# Shaping a minibinder for an Rrf2 family regulator

The target is an Rrf2 family transcriptional regulator from Candidatus Marinimicrobia: MFSKKCEYALQSLLFLAEFQDEGILSADHIANHLDIPKEFVSKILRSLTKSGLVVSQRGKTGGFQLAHAPERISLMDVIADIDGTAVFEDCLFCHPSCNPDAPCPVHETWSLMQNQLSHLMKNTHLDNFIPGQSLHQFQQDVNA

The starting binder has 65 residues: PDFESLRPLFMRFIKMLSPNIQREAIDFMRRLANGEDDDFDDEEESPLMKFARLYMFLRRLMMNQ

Structure prediction before any mutation:
């Protein structure tokens, strides 16, 4: 599923992608930017280093950087690494006795969402979010 | 891939839920939109809330550039 750990992992990677020209960034710098505890960011960065999405440098001037170019790391790559991909394959919360032969009313809508979400996540990469665009309004979604 | 096509599907899904669950999901999404997420431990979040978190995170990324 999409955990808070995965969200902060994505935010950390997006920060590294945005500021990759500044070289290696410390866990303190990343934690201060995200306004979350350093020990939590350090755990996330160690996990990303073990999986190969991040490269670490030890020592007083050490830090972290992306292991690959941002355009080569999809959102799906990060989610699969941290939380796995079960959310894109399973029927979620439709009905306690939901089955494929007699799907509940929400199953069809959920399947359409899974397909669209999976496609979006596989085709969206970290470089897509490096700044330069205007914000659109959120209000239209809630006026239904 | 288009976030705009995902939005109406997500809203339709939310509206198919029971009124109590629908209200809880909407209230959670409003808190996330306002930056009022003050819990760093999410192991007790329901799968619906985790999915709503993903939706709101993507919305923020695709719309807040």
């Amino acid at each position: 599923m999409f955990s808070k750990k995965c969200e902060y992992a994505l935010q950390s990677l997006l920060f590294l992608a945005e500021f990759q020209d500044e070289g290696i960034l410390s866990a303190d710098h990343i934690a201060n930017h995200l306004d979350i505890p350093k020990e939590f960011v350090s755990k996330i960065l160690r996990s990303l280093t073990k999986s190969g999405l991040v490269v670490s440098q030890r020592g007083k001037t050490g830090g972290f950087q992306l292991a690959h170019a941002p355009e080569r790391i999809s959102l799906m790559d990060v989610i699969a690494d941290i939380d796995g991909t079960a959310v894109f394959e399973d029927c979620l919360f439709c009905h306690p006795s939901c089955n494929p032969d007699a799907p509940c009313p929400v199953h069809e809508t959920w399947s359409l969402m899974q397909n669209q979400l999976s496609h979006l996540m596989k085709n969206t990469h970290l470089d897509n979010f490096i700044p330069g665009q205007s914000l659109h309004q959120f209000q239209q979604d809630v006026n239904a | 891939p288009d976030f705009e096509s995902l939005r109406p599907l997500f809203m339709r899904f939310i509206k198919m839920l029971s009124p109590n669950i629908q209200r809880e999901a909407i209230d959670f999404m409003r808190r996330l939109a306002n930056g009022e997420d003050d819990d760093f431990d999410d192991e007790e979040e329901s799968p619906l809330m985790k999915f709503a978190r993903l939706y709101m995170f993507l919305r923020r990324l695709m719309m807040n550039q």

Binder helix 1 lies along the target's Val106 to Leu117, helix 3 reaches from the target's Phe2 and Glu7 to Phe129, and an acidic binder loop sits by target Lys4. All structures and outcomes here are computed, not measured. Substitutions are always in the binder, and each candidate is built from, and compared with, the best design so far.

## 1. Positions 10 and 40

What follows from Phe10 to Tyr in helix 1 and Phe40 to Gln in the loop?

Prediction: Computed binding goes down. Tyr10 still meets target Met113, but Gln40 leaves the target's Tyr8, Ile36 and Pro37. Losing that aromatic packing is the likelier cause.

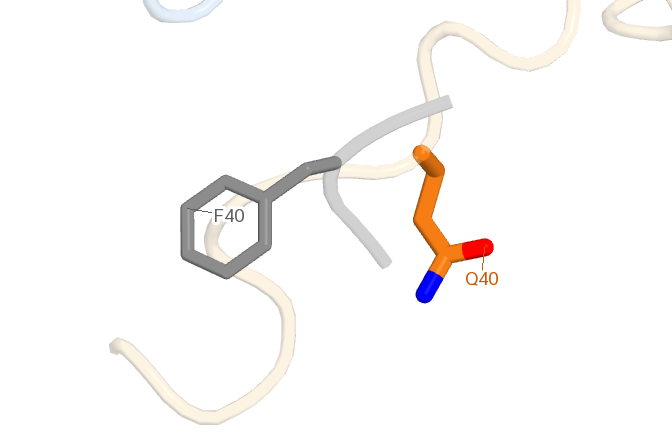
Phe40 to Gln, old binder overlaid on the new pose, with the old side chain gray, the new orange, and no target residue (blue in other close-ups) near enough to draw. The close-ups each come from a single predicted structure, whose polar contacts are dashed; some don't hold up in repeat predictions, and the text doesn't count them.

## 2. Positions 47 and 53

How does helix 3 take Pro47 to Val and Arg53 to Glu?

Prediction: Binding is far less likely, by the model, which finds no reliable pose. Arg53 had formed a salt bridge with target Glu7, which glutamate might instead repel.

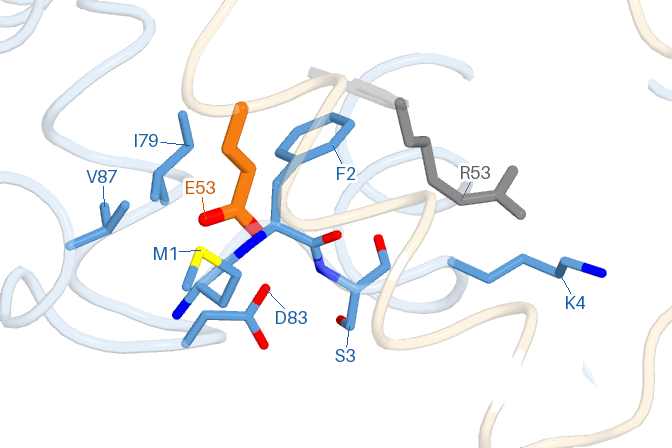
Arg53 to Glu, overlaid on the earlier pose, near target Phe2, Lys4 and Asp83.

## 3. Positions 6, 13, 41 and 55

What about Leu6 to Glu, Phe13 to Tyr, Asp41 to Arg and Tyr55 to Ala together?

Prediction: Computed binding drops sharply, with no dependable complex. Putting charge where Leu6 met target Leu117 may be costly, but no substitution is isolated.

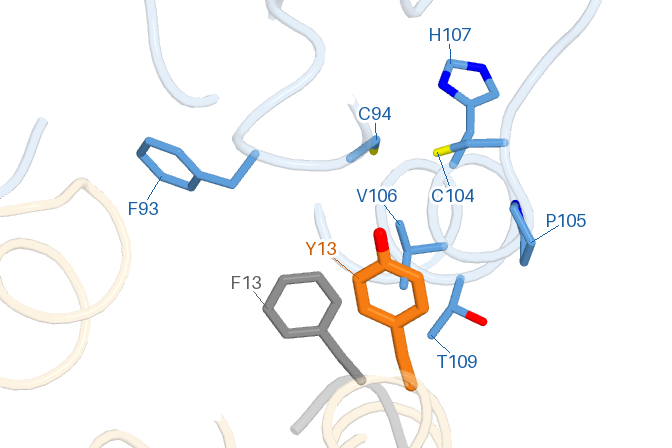
Phe13 to Tyr, overlaid on the earlier pose, near target Phe93, Val106 and Thr109.

## 4. Positions 13 and 50

And Phe13 to Tyr with Lys50 to Gly?

Prediction: Computed binding is about unchanged, and the starting design stays. Tyr13 keeps the ring's contacts with target Val106, Trp110 and Met113, so it probably does not explain the previous result alone. Gly50 only grazes target Met1 and Phe2.

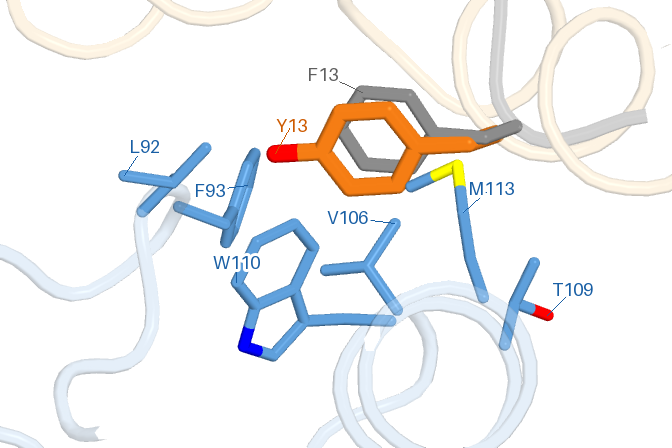
Phe13 to Tyr, with target Val106, Trp110 and Met113.

## 5. Positions 40 and 62

What do Phe40 to Tyr and Met62 to Phe bring?

Prediction: This candidate is predicted to bind more tightly, and both substitutions carry forward. Tyr40 keeps target Ile36 and Pro37, exchanging Tyr8 for the target's own Phe40. Phe62 inherits methionine's target partners, Leu120, Thr124 and Phe129. Either ring may fit its patch better.

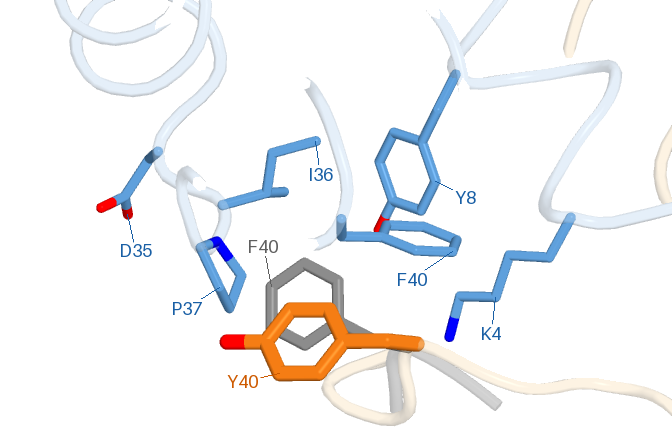
Phe40 to Tyr, with target Ile36, Pro37 and Phe40.

## 6. Positions 1 and 53

What happens with Pro1 to Phe and Arg53 to Asn?

Prediction: The model makes binding much less likely and cannot place the binder confidently. Pro1 had hardly engaged the target, whereas short, neutral asparagine cannot replace Arg53's salt bridge to target Glu7. Suspicion again falls on position 53.

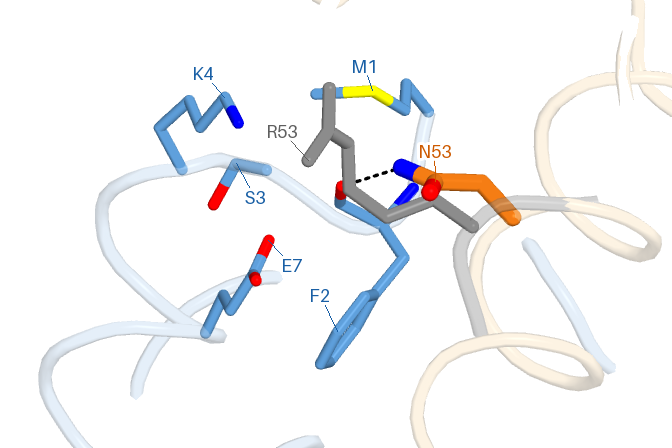
Arg53 to Asn, with target Phe2, Lys4 and Glu7.

## 7. Positions 6 and 60

Where do Leu6 to Phe and Arg60 to Gln lead?

Prediction: Computed binding holds level, and neither is kept. Phe6 extends from target Leu117 to Met113 and Gln116, while Gln60 gives up a salt bridge to target Glu7. The effects may cancel, or both may be small.

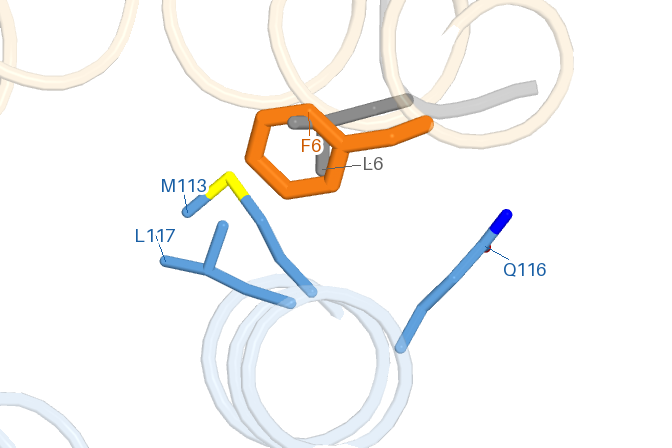
Leu6 to Phe, with target Met113, Gln116 and Leu117.

## 8. Positions 48 and 51

How do Leu48 to Ile and Phe51 to Leu fare in helix 3?

Prediction: Computed binding goes up, giving a new best design so far. Ile48 stays against target Phe93. Leu51 keeps target Trp110 and Met113, drops Met1 and Leu117, and gains Phe93. Shape may matter more than bulk here.

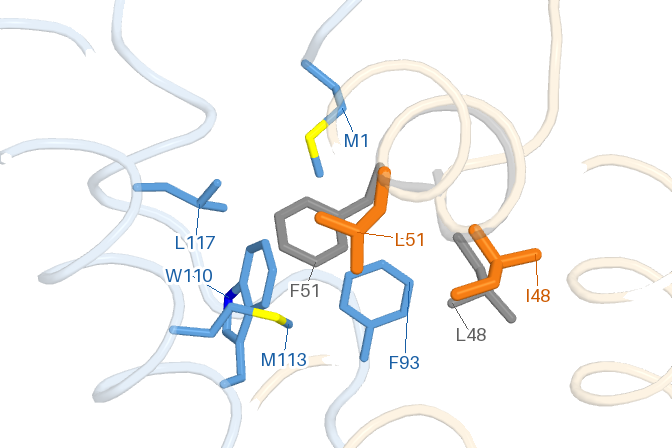
Phe51 to Leu and Leu48 to Ile, with target Phe93, Trp110 and Met113.

## 9. Positions 50 and 54

What comes of Lys50 to Ser and Leu54 to Gln?

Prediction: The candidate is predicted to bind more weakly. Ser50 releases target Met1 and Phe2. Gln54 hydrogen-bonds to the target's Phe2 backbone but loses Leu117 and Met121. Since glycine was tolerated at 50, a polar group in this oily pocket seems the likelier problem.

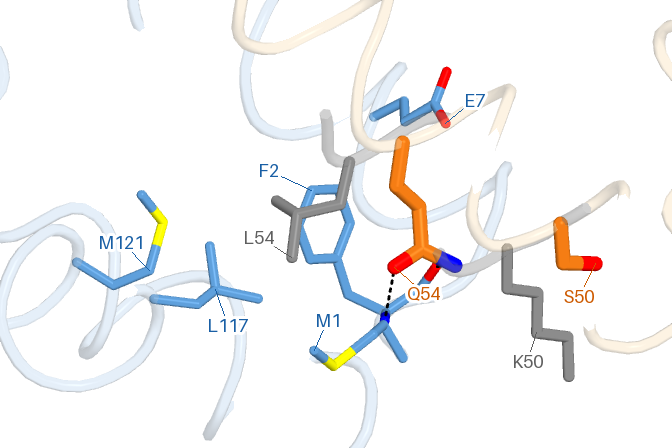
Leu54 to Gln and Lys50 to Ser, with target Met1, Phe2, Leu117 and Met121.

## 10. Positions 2, 16, 40 and 61

What if Asp2 to Leu, Met16 to Phe, Tyr40 to Phe and Leu61 to Phe come together?

Prediction: Computed binding falls steeply. Leu2 gains target His119, and Phe40 settles against the target's Pro37 patch. Phe16 loses target Thr109, and Phe61 shifts from target Leu14 toward Thr124 and Asn128. These mixed changes do not clearly explain so large a fall.

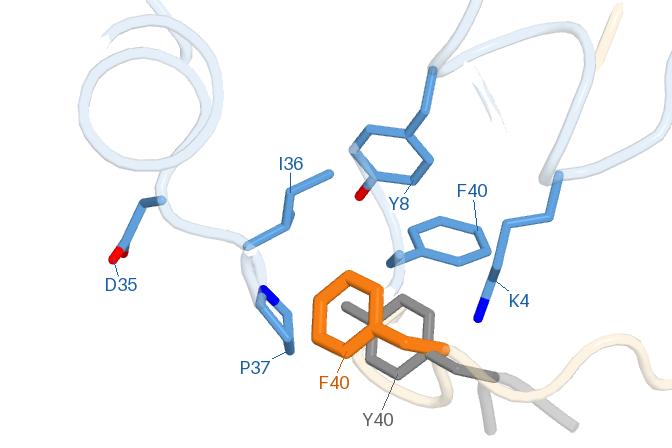
Tyr40 to Phe, with target Tyr8, Ile36, Pro37 and Phe40.

## 11. Positions 12 and 62

Do Arg12 to Lys and Phe62 to Lys matter?

Prediction: Binding is about equally likely, by the model, so neither is adopted. Lys12 rests on target Thr109, while Lys62 abandons target Leu120, Thr124 and Phe129. The ring at 62 appears dispensable, unless other gains mask its loss.

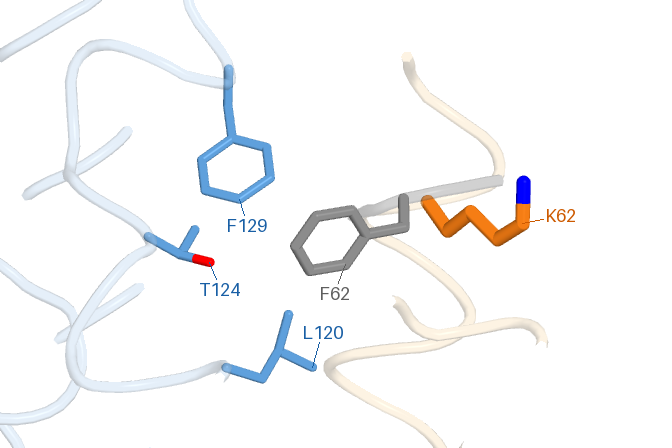
Phe62 to Lys, with target Leu120, Thr124 and Phe129.

## 12. Positions 42 and 65

What about Asp42 to Ser in the loop and Gln65 to Lys at the C-terminus?

Prediction: Computed binding barely moves, and both are set aside. Ser42 brushes target Lys4, where aspartate had no lasting contact in this design. Lys65 leaves target Phe129 and skims Asn128. Both positions look peripheral.

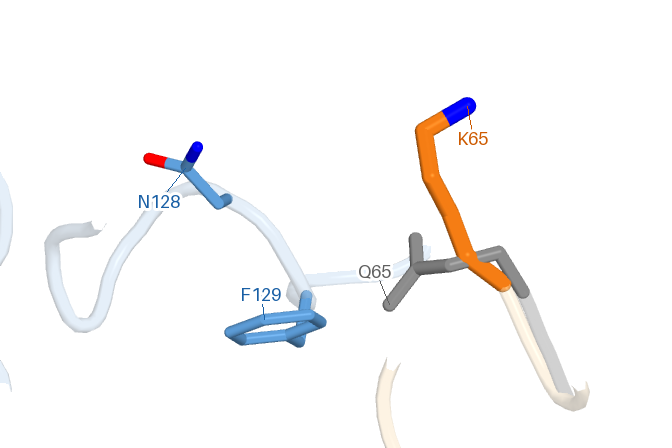
Gln65 to Lys, with target Asn128 and Phe129.

## 13. Positions 39 and 47

How does the binder respond to Asp39 to Gly and Pro47 to Lys?

Prediction: Predicted binding is similar, and the best design so far stands. Gly39, like aspartate, scarcely reaches the target. Lys47 retains target Phe93 and adds a hydrogen bond to the Leu92 backbone, without evident benefit.

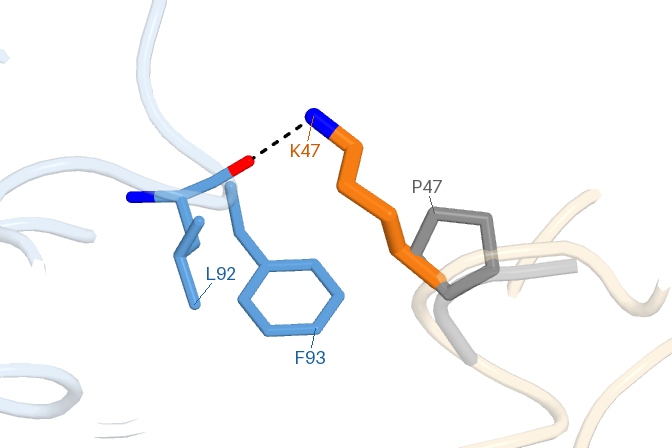
Pro47 to Lys, with target Leu92 and Phe93.

## 14. Positions 13 and 57

What is the effect of Phe13 to Ile and Phe57 to Tyr?

Prediction: The model rates binding less likely. Tyr57 keeps its target partners and adds Gln11, but Ile13 loses target Phe93, as do binder positions 47 and 48. Since tyrosine was tolerated at 13, that site may need a ring's reach.

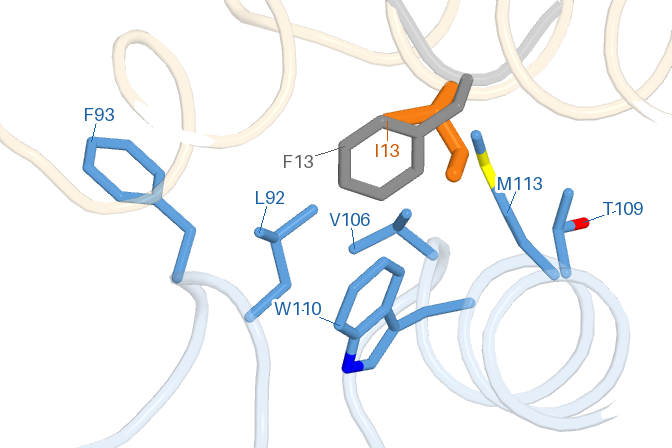
Phe13 to Ile, with target Phe93, Trp110 and Met113.

## 15. Positions 17 and 37

What happens in the loops with Leu17 to Ala and Asp37 to Lys?

Prediction: Much weaker binding is predicted. Asp37 had paired with target Lys4 and hydrogen-bonded to Tyr8, whereas Lys37 turns to target Asp35. A new salt bridge need not repay an old one. Leu17 only grazed target Val106, though it might support the binder's fold.

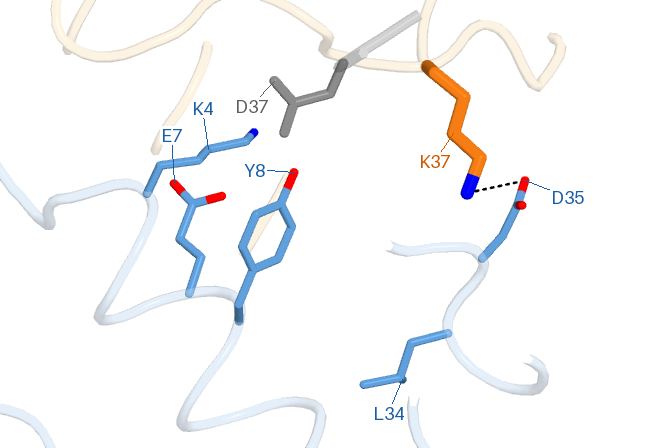
Asp37 to Lys, with target Lys4, Tyr8 and Asp35.

## 16. Positions 12, 16, 47 and 54

What results from Arg12 to Lys, Met16 to Gln, Pro47 to Lys and Leu54 to Phe?

Prediction: Tighter binding is predicted, and all four carry forward. Lys12 leans on target Thr109, and Gln16 trades nonpolar packing for a hydrogen bond to that threonine. Lys47 adds target Met1. Phe54 keeps target Phe2 and Met121 and exchanges Leu117 for Ile79, perhaps filling the pocket better. Both lysines appeared in earlier neutral candidates, which hints at 16 or 54 without settling it.

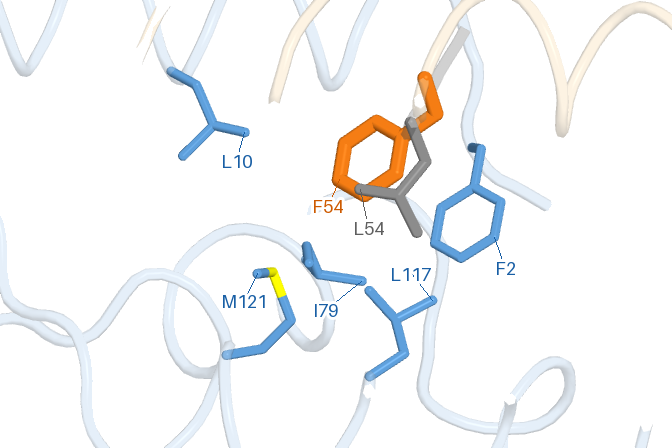
Leu54 to Phe, with target Phe2, Ile79 and Met121.

## 17. Positions 42, 45, 48 and 54

Where do Asp42 to Ser, Glu45 to Lys, Ile48 to Leu and Phe54 to Met take us?

Prediction: Computed binding goes far down. Ser42 loses the hold that aspartate now has on target Ser3 and Lys4, Lys45 finds no partner, and Leu48 leaves target Phe93. Met54 slips from target Ile79 and Met121 toward Met1 and Leu117. These losses may add up.

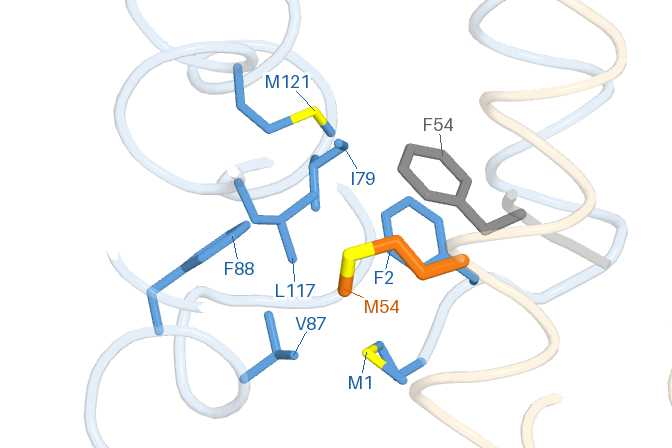
Phe54 to Met, with target Phe2, Ile79, Leu117 and Met121.

## 18. Positions 12 and 57

What do Lys12 to Phe and Phe57 to Trp do?

Prediction: Binding becomes far less likely, by the model. Phe12 still meets target Thr109, and Trp57 keeps target Glu7 and Leu10 but loses Gln11. Tryptophan may be too bulky, though the contacts explain little.

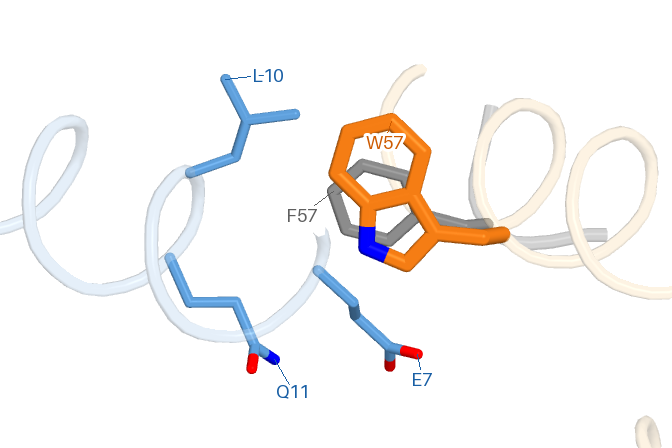
Phe57 to Trp, with target Glu7, Leu10 and Gln11.

## 19. Positions 48 and 62

How does helix 3 handle Ile48 to Lys and Phe62 to Ile?

Prediction: Computed binding plunges, and no trustworthy pose emerges. Position 62, by target Phe129, tolerated even lysine, so the charge replacing Ile48 against target Phe93 is the stronger suspect.

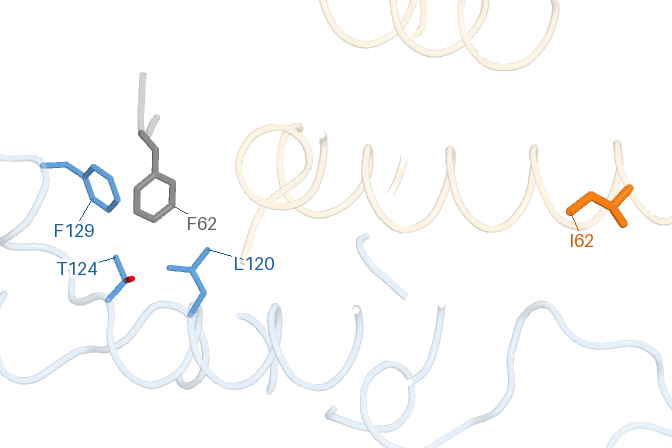
Phe62 to Ile, overlaid on the earlier pose, near target Leu120, Thr124 and Phe129.

## What this target wants

The best design overall is candidate 16, which includes the substitutions from candidates 5 and 8: PDFESLRPLFMKFIKQLSPNIQREAIDFMRRLANGEDDDYDDEEESKIMKLARFYMFLRRLFMNQ

It has a confidently modelled interface and is predicted to bind much more tightly than the starting design.

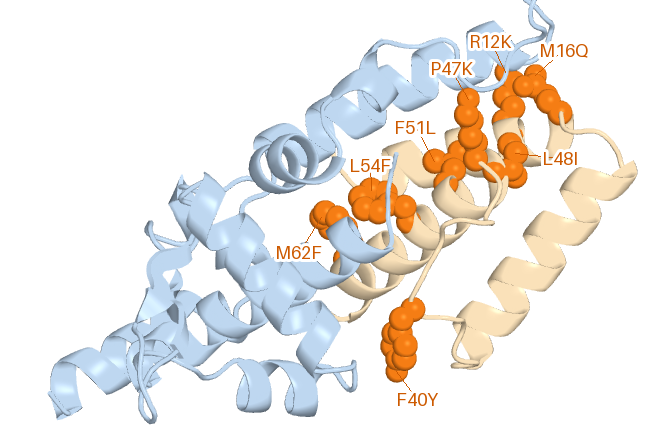
The final complex, target pale blue and binder pale orange, with side chains that differ from the start as orange spheres.

The predictions favor a closely fitted hydrophobic face: an aromatic ring at binder position 13, with Ile48 and Leu51, around the target's Phe93, Trp110 and Met113. They also favor binder Phe54 between target Phe2, Ile79 and Met121, Phe57 over target Leu10, and a ring at 40 by target Pro37. At the polar edge, they favor binder Lys12 and Gln16 by target Thr109, and keeping Asp37 and Arg53 near target Lys4 and Glu7, although Arg53's salt bridge is absent from the final model.

Because substitutions came in groups, the cautions are inferences: avoid charge at 6 and 48, polar side chains at 54, charge reversal at 37 and 53, and extra bulk at 57.